Target, a DUF302 domain-containing protein from Hyphomicrobiales: MRFALFTRTLPANVRVYINPAHVVAVDTFANYTRIHTLAAAQDSIGPMHTIGVVEGIDQVISALQHAATG

Starting nanobody, numbered sequentially along the chain: EVQLVESGGGVVQPGGSLRLSCAASGSDFSLFALAWYRQAPGKQRELVALIARDGSTDSADSVKGRFTISRVNAKDTVYLQMNSLRPEDTALYYCYMEGEEYYRLVPYWGQGTLVTVSS

The two are predicted to dock like this:
Amino acid sequence: MRFALFTRTLPANVRVYINPAHVVAVDTFANYTRIHTLAAAQDSIGPMHTIGVVEGIDQVISALQHAATG
Amino acid sequence: EVQLVESGGGVVQPGGSLRLSCAASGSDFSLFALAWYRQAPGKQRELVALIARDGSTDSADSVKGRFTISRVNAKDTVYLQMNSLRPEDTALYYCYMEGEEYYRLVPYWGQGTLVTVSS
């Protein structure tokens, strides 16, 4: 599988699959991890699609790296 | 329509205190993380303090012990209590809410309130 699975902060407890090839950056905000992805087309908010997930930043990075190699 | 309005900025002497307020309309604050950012002339905007949905807080090292963020969800209001102010705290202070639309995080910014610390 080339996707990593995480749990969204909003809506709460909703699963999301992230393609590691589309991840631009990962950082923390408040008590959650943000996964910044680049969309192919811009909308009214912009080209960046940011997903908030409950997993910690080290877990997120590890999962994205694993999905990228596997 | 979500709108954030800051207030409480002004001119204060070094060592003084100010309390910034940010009120929201069009959104339920209790669902979102909130923060204060600041931007001094010629510098990049920087995070000052944040408060998570569960009430846990964090702040920049430069303001730890001096600034306290808090929220009152029933009023849709976030506060920044600034004590022991220094000239380097002079900046435009912005309220920030990290909201959600269409399953993605969406930033909302206030217009800013100016804080000037001068002797």
């Amino acid at each position: 599988m080339r996707f990593a699975l995480f749990t969204r902060t909003l809506p709460a407890n909703v699963r999301v699959y992230i393609n590691p090839a589309h991840v631009v950056a990962v950082d923390t905000f408040a008590n959650y991890t943000r996964i910044h992805t680049l969309a192919a087309a811009q909308d009214s908010i912009g080209p960046m699609h940011t997903i908030g997930v409950v997993e910690g930043i080290d877990q997120v990075i590890s999962a994205l790296q694993h999905a990228a190699t596997g | 329509e979500v709108q954030l309005v800051e207030s409480g900025g002004g001119v204060v002497q070094p060592g003084g205190s100010l309390r910034l307020s940010c009120a929201a309309s069009g959104s339920d604050f209790s669902l979102f993380a909130l923060a204060w950012y600041r931007q001094a002339p010629g510098k990049q905007r920087e995070l000052v303090a944040l408060i998570a949905r569960d009430g846990s807080t964090d702040s920049a090292d430069s303001v730890k012990g001096r600034f306290t963020i808090s929220r009152v969800n029933a009023k849709d209001t976030v506060y920044l209590q600034m004590n022991s102010l220094r000239p380097e705290d002079t900046a435009l202070y912005y309220c920030y809410m990290e909201g959600e639309e269409y399953y993605r995080l969406v930033p909302y910014w206030g217009q800013g309130t100016l804080v000037t610390v001068s002797s």

The site comprised target strand residues Arg8, Val14, Phe29, Tyr32, Arg34 and His49 to Gly52, and loop residues Thr9 to Pro11, Ala30, Asn31 and Ile45. All structures and binding effects below were computed, not measured, and remain predictions however plausible they seem. Each candidate was built on the parent sequence, the best design up to that point.

Given histidine in place of Pro107, the binder was predicted to bind less well. This CDR3 proline had no steady target contact, and the candidate could not be placed confidently. Contacts did not explain the loss, although proline's rigid ring may have shaped the loop.

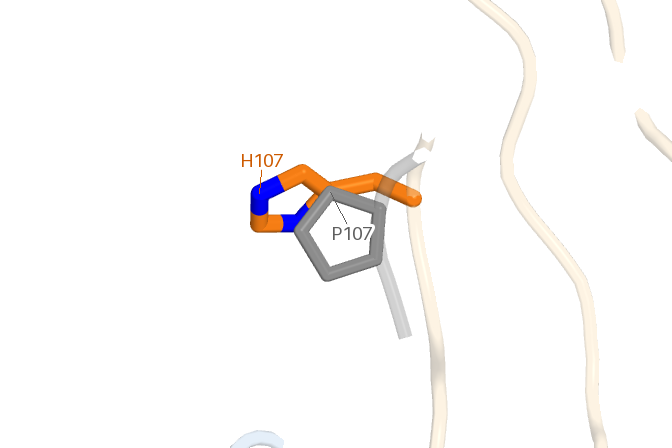
Histidine in place of Pro107, with no target residue near enough to draw; close-ups show old side chains in gray, new ones in orange and target residues in blue. Each close-up shows one of several predicted models, with close polar atoms joined by dashes; the discussion ignores those that don't recur across predictions.

Modelling placed glycine in place of Ala33 below the parent sequence. The CDR1 alanine had rested against target Phe29 and Tyr32, and no reliable pose emerged without it. Removing its methyl group probably left a gap beside these rings or loosened the backbone.

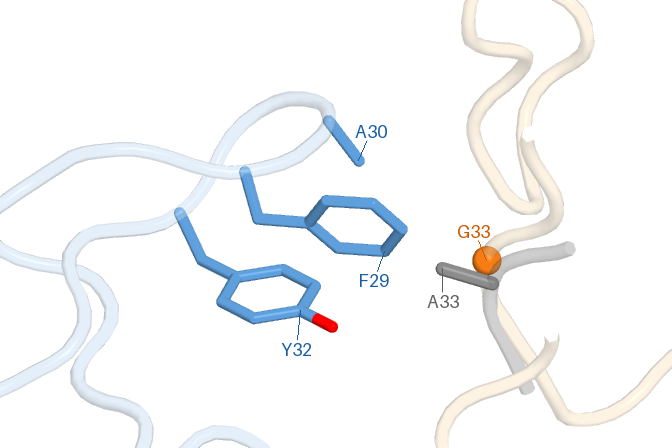
Glycine in place of Ala33, with target Phe29, Ala30 and Tyr32.

With glutamine in place of Glu98, the nanobody ended up a far weaker predicted binder. The CDR3 glutamate had lain against target Phe29 and Tyr32, hydrogen-bonded to Tyr32 and formed a salt bridge with Arg34. The candidate's pose was uncertain. Glutamine is similar in size but neutral, which suggested that the charge mattered.

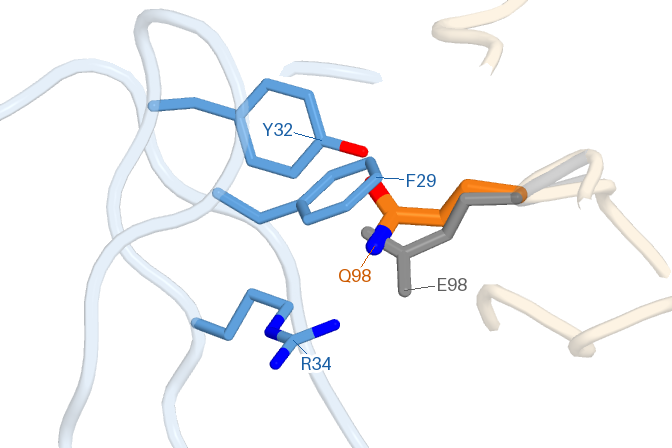
Glutamine in place of Glu98, overlaid on the parent pose, with target Phe29, Tyr32 and Arg34.

When aspartate in place of Tyr103 was combined with histidine in place of Leu105, the parent sequence was predicted to be much the better binder. In CDR3, Tyr103 had contacted target Arg8 and Pro11, with a backbone hydrogen bond to Arg8. Leu105 had covered target Arg34 and Thr50 to Gly52, pairing backbones with Thr50. No dependable complex was obtained. Both substitutions made a packing side chain more polar, and either could have been responsible.

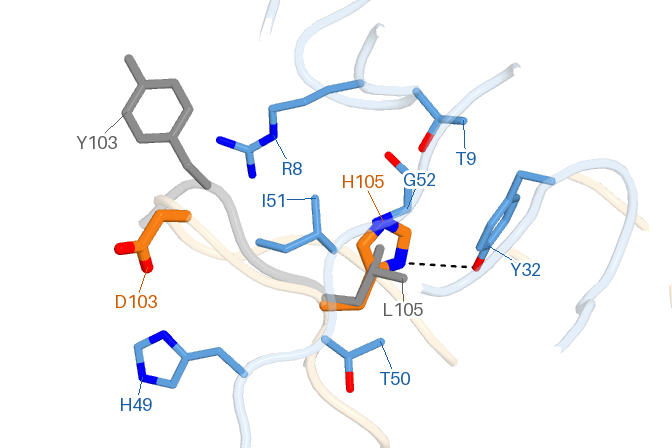
Aspartate in place of Tyr103 and histidine in place of Leu105, with target Arg8 and His49 to Gly52.

Given methionine in place of Arg53, the binder was expected to bind better. The CDR2 arginine had only grazed target Thr9, Leu10 and Tyr32, whereas methionine packed against Tyr32. Binder Glu100 also gained contact with target Pro11, and binder Tyr103 with target Val14. A flexible, nonpolar chain apparently suited the aromatic ring better than a charged one. This candidate became the parent sequence.

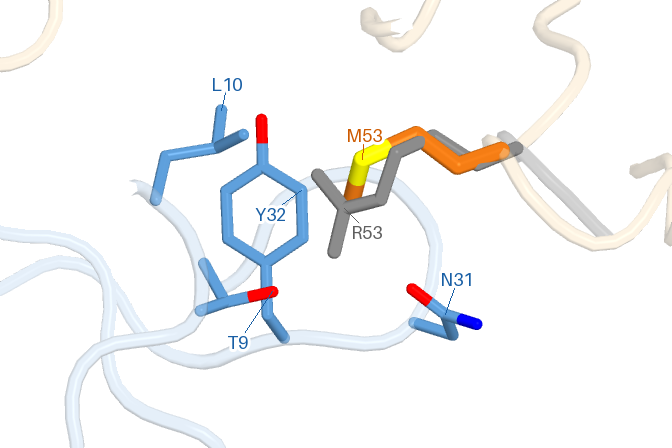
Methionine in place of Arg53, with target Thr9, Leu10, Asn31 and Tyr32.

Leucine in place of Ala35, together with tryptophan in place of Leu50, fell far below the parent sequence in predicted binding. Ala35 had brushed target Phe29, and Leu50 in CDR2 had contacted target Ala30. Both replacements added bulk, so crowding may explain why no convincing pose was found.

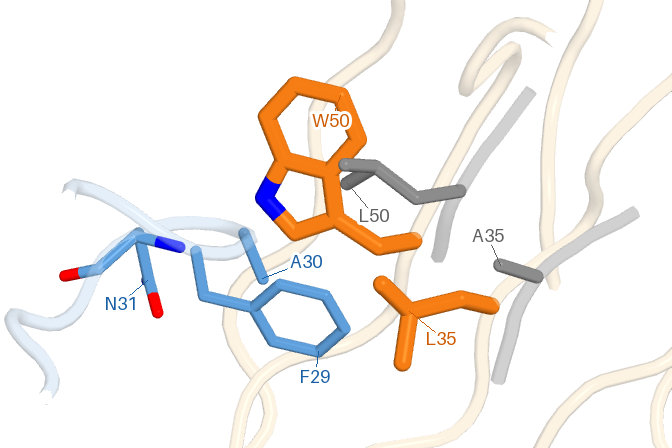
Leucine in place of Ala35 and tryptophan in place of Leu50, with target Phe29, Ala30 and Asn31.

Valine in place of Phe32 and serine in place of Asp54 yielded a weaker modelled binder. The CDR1 valine kept phenylalanine's contact with target Leu10 and added target Tyr32. The CDR2 serine lost aspartate's hydrogen bond to target Asn31, although binder Ser56 supplied another. Binder Leu50 and Ala52 shifted toward target Phe29 and Ala30, while binder Met53 and Glu98 stopped packing against target Tyr32. That rearrangement may have outweighed the gains.

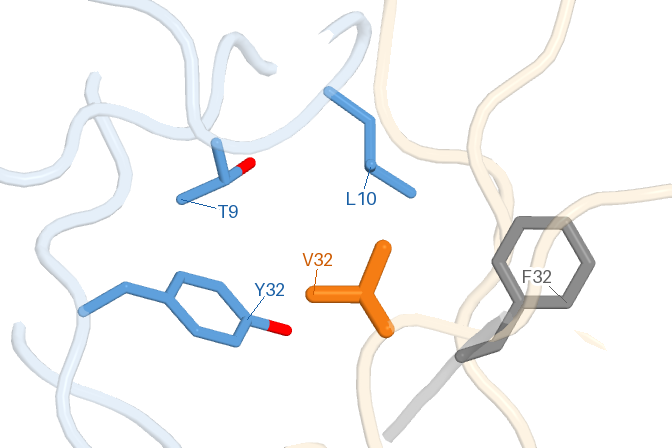
Valine in place of binder Phe32, with target Thr9, Leu10 and Tyr32.

With lysine in place of Arg104 and isoleucine in place of Val106, the parent sequence remained by far the better predicted binder. In CDR3, Arg104 had formed a salt bridge with target Asp43, hydrogen-bonded to His49 and packed against Ile45 and His49. Val106 had also touched target Ile45. Both substitutions were conservative, yet the complex could not be modelled with confidence, and the cause was unresolved.

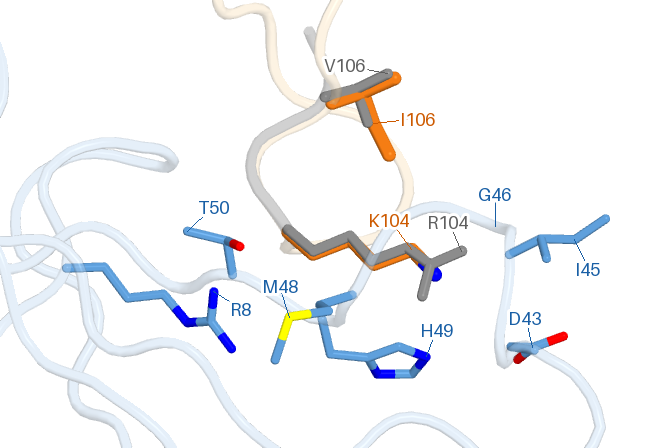
Lysine in place of Arg104 and isoleucine in place of Val106, with target Asp43, Ile45 and His49.

Given tryptophan in place of Tyr103 and serine in place of Arg104, the binder was predicted to bind worse. Tryptophan retained the backbone hydrogen bond to target Arg8 but lost the packing against Arg8, Pro11 and Val14. Serine touched target His49 and bonded to the Thr50 backbone, giving up Asp43 and Ile45. Binder Glu100 and Leu105 lost target Pro11 and Ile51, respectively. Reduced packing along CDR3 was a plausible cause.

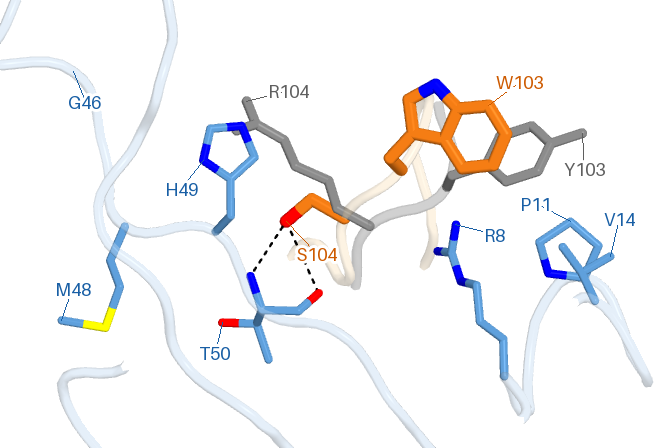
Tryptophan in place of Tyr103 and serine in place of Arg104, with target Arg8, Pro11, Val14 and His49.

Computed binding put isoleucine in place of Arg104 above the parent sequence. Isoleucine kept the packing against target Ile45 and His49 without the Asp43 salt bridge or the His49 hydrogen bond, and binder Glu100 lost target Pro11. The polar links were evidently dispensable, perhaps because a compact hydrophobic group covered this patch without the cost of stripping water from a charge. The substitution was carried forward.

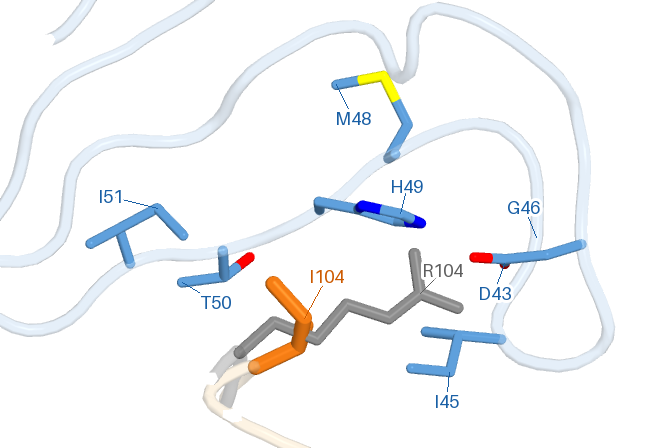
Isoleucine in place of Arg104, with target Asp43, Ile45 and His49.

Glutamine in place of Glu101 left predicted binding about level with the parent sequence. Both side chains at this CDR3 position only skimmed target Ile45, so the charge appeared to contribute little. Glutamate was retained.

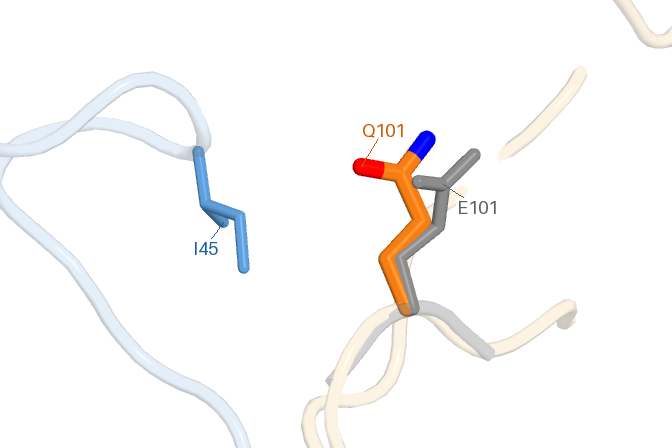
Glutamine in place of Glu101, with target Ile45.

When arginine in place of Ile104 accompanied isoleucine in place of Leu105, the parent sequence was expected to bind better. Arginine restored its links to target Asp43 and His49 and bonded to the Met48 backbone. Ile105 kept the backbone pairing with target Thr50 but traded Ile51 for Tyr32, which binder Ala33 ceased to touch. Since arginine alone had already fared worse than isoleucine at 104, the effect of Ile105 was unclear.

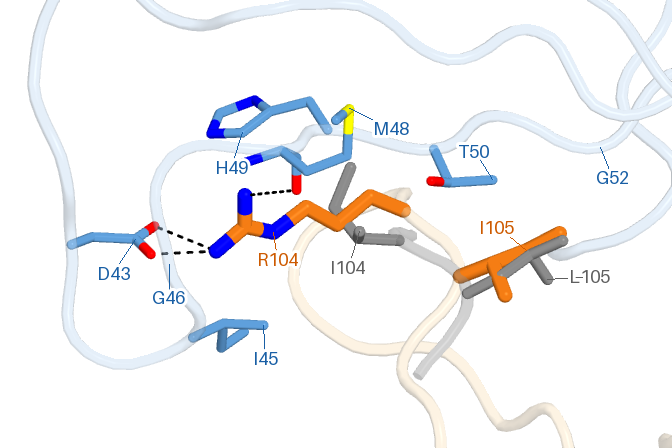
Arginine in place of Ile104 and isoleucine in place of Leu105, with target Asp43, Met48, His49 and Thr50.

Given glutamine in place of Ala52 and tryptophan in place of Glu98, the binder was predicted to bind far worse, with no trustworthy pose. Ala52 in CDR2 had contacted target Asn31. Tryptophan could not reproduce the glutamate's salt bridge with target Arg34, consistent with the earlier loss at 98, although added bulk at either position may have contributed.

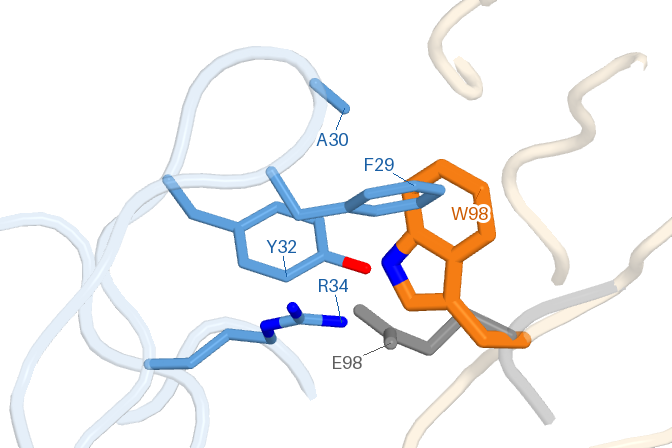
Tryptophan in place of Glu98, overlaid on the parent pose, with target Phe29, Tyr32 and Arg34.

Modelling placed asparagine in place of Asp54, with proline in place of Leu105, far below the parent sequence and left the pose undetermined. Asp54 had hydrogen-bonded to target Asn31, and Leu105 had spanned target Leu10, Arg34 and Thr50 to Gly52. Proline lacks a backbone amide hydrogen and may have disrupted the Thr50 pairing, but it was not tested alone.

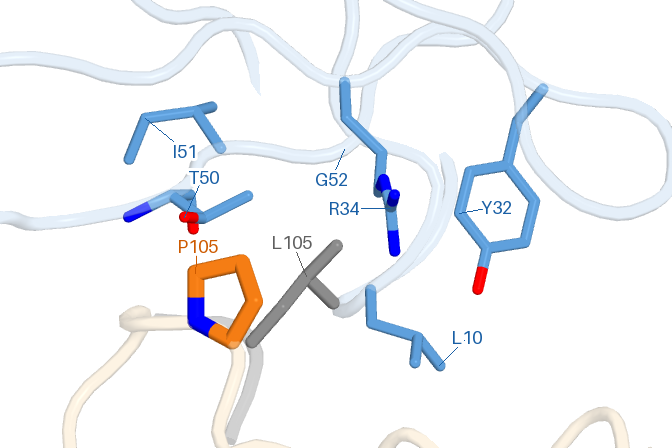
Proline in place of Leu105, overlaid on the parent pose, with target Leu10, Arg34 and Thr50 to Gly52.

With tyrosine in place of Glu101, the nanobody became a weaker predicted binder. The ring packed against target Ile45, which glutamate had scarcely reached, so the contacts did not account for the decline.

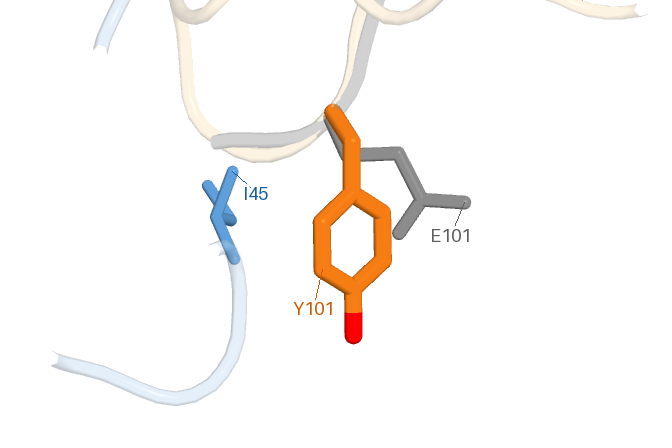
Tyrosine in place of Glu101, with target Ile45.

When aspartate in place of Leu50 joined serine in place of Ala52, the parent sequence was outperformed in predicted binding. Aspartate largely withdrew from target Ala30. Serine kept alanine's contact with target Asn31 and added a hydrogen bond to its backbone, while binder Asp54 lost its bond to that residue. A small hydroxyl plausibly suited this loop, but neither substitution was isolated. Both were carried forward.

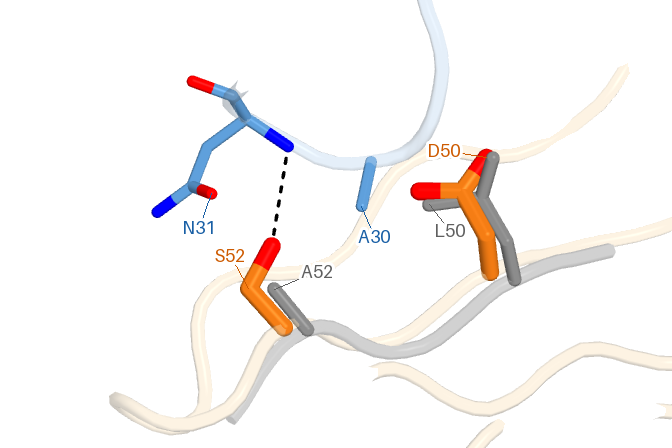
Aspartate in place of Leu50 and serine in place of Ala52, with target Ala30 and Asn31.

Given tryptophan in place of Glu100 and histidine in place of Ile104, the binder was expected to bind far worse. The CDR3 tryptophan added target Pro11 to the existing Leu10 contact, histidine still met target Ile45 and His49, and binder Tyr103 lost target Val14. These modest changes did not explain so large a drop.

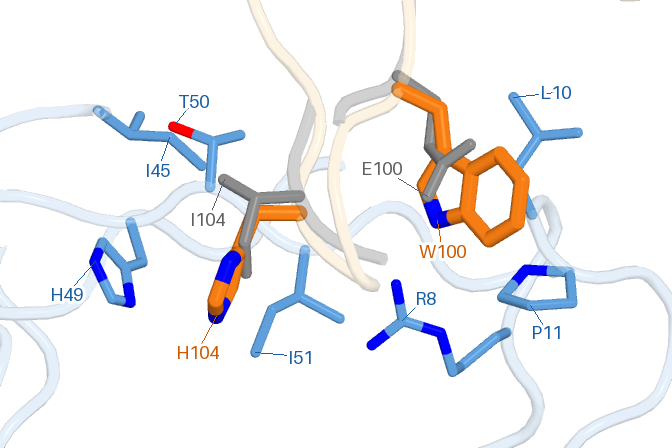
Tryptophan in place of Glu100 and histidine in place of Ile104, with target Leu10, Pro11, Ile45 and His49.

The best design carried Asp50, Ser52, Met53 and Ile104. It was predicted to bind far better than the starting nanobody, with moderate confidence in the modelled interface.

Final sequence: EVQLVESGGGVVQPGGSLRLSCAASGSDFSLFALAWYRQAPGKQRELVADISMDGSTDSADSVKGRFTISRVNAKDTVYLQMNSLRPEDTALYYCYMEGEEYYILVPYWGQGTLVTVSS

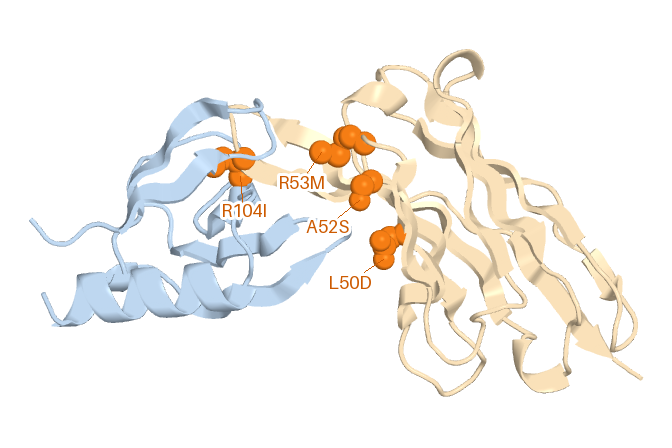
The final complex, with the target in pale blue, the binder in pale orange and side chains differing from the start as orange spheres.

Overall, the predictions favored a CDR3 with a negative charge at 98 facing target Arg34 and Tyr32, and a compact hydrophobic residue at 104 against target Ile45 and His49. Tyr103 beside target Arg8 and Leu105 along target Thr50 to Gly52 supplied packing and backbone hydrogen bonds, though both were changed only in paired substitutions. Elsewhere, the predictions favored Ala33 and Met53 against the target's aromatic patch, and Asp50 with Ser52 near target Ala30 and Asn31. They disfavored neutralizing Glu98, glycine at 33, tyrosine at 101, histidine at 107 and combined bulk at 35 and 50. Additional contacts alone did not ensure better predicted binding.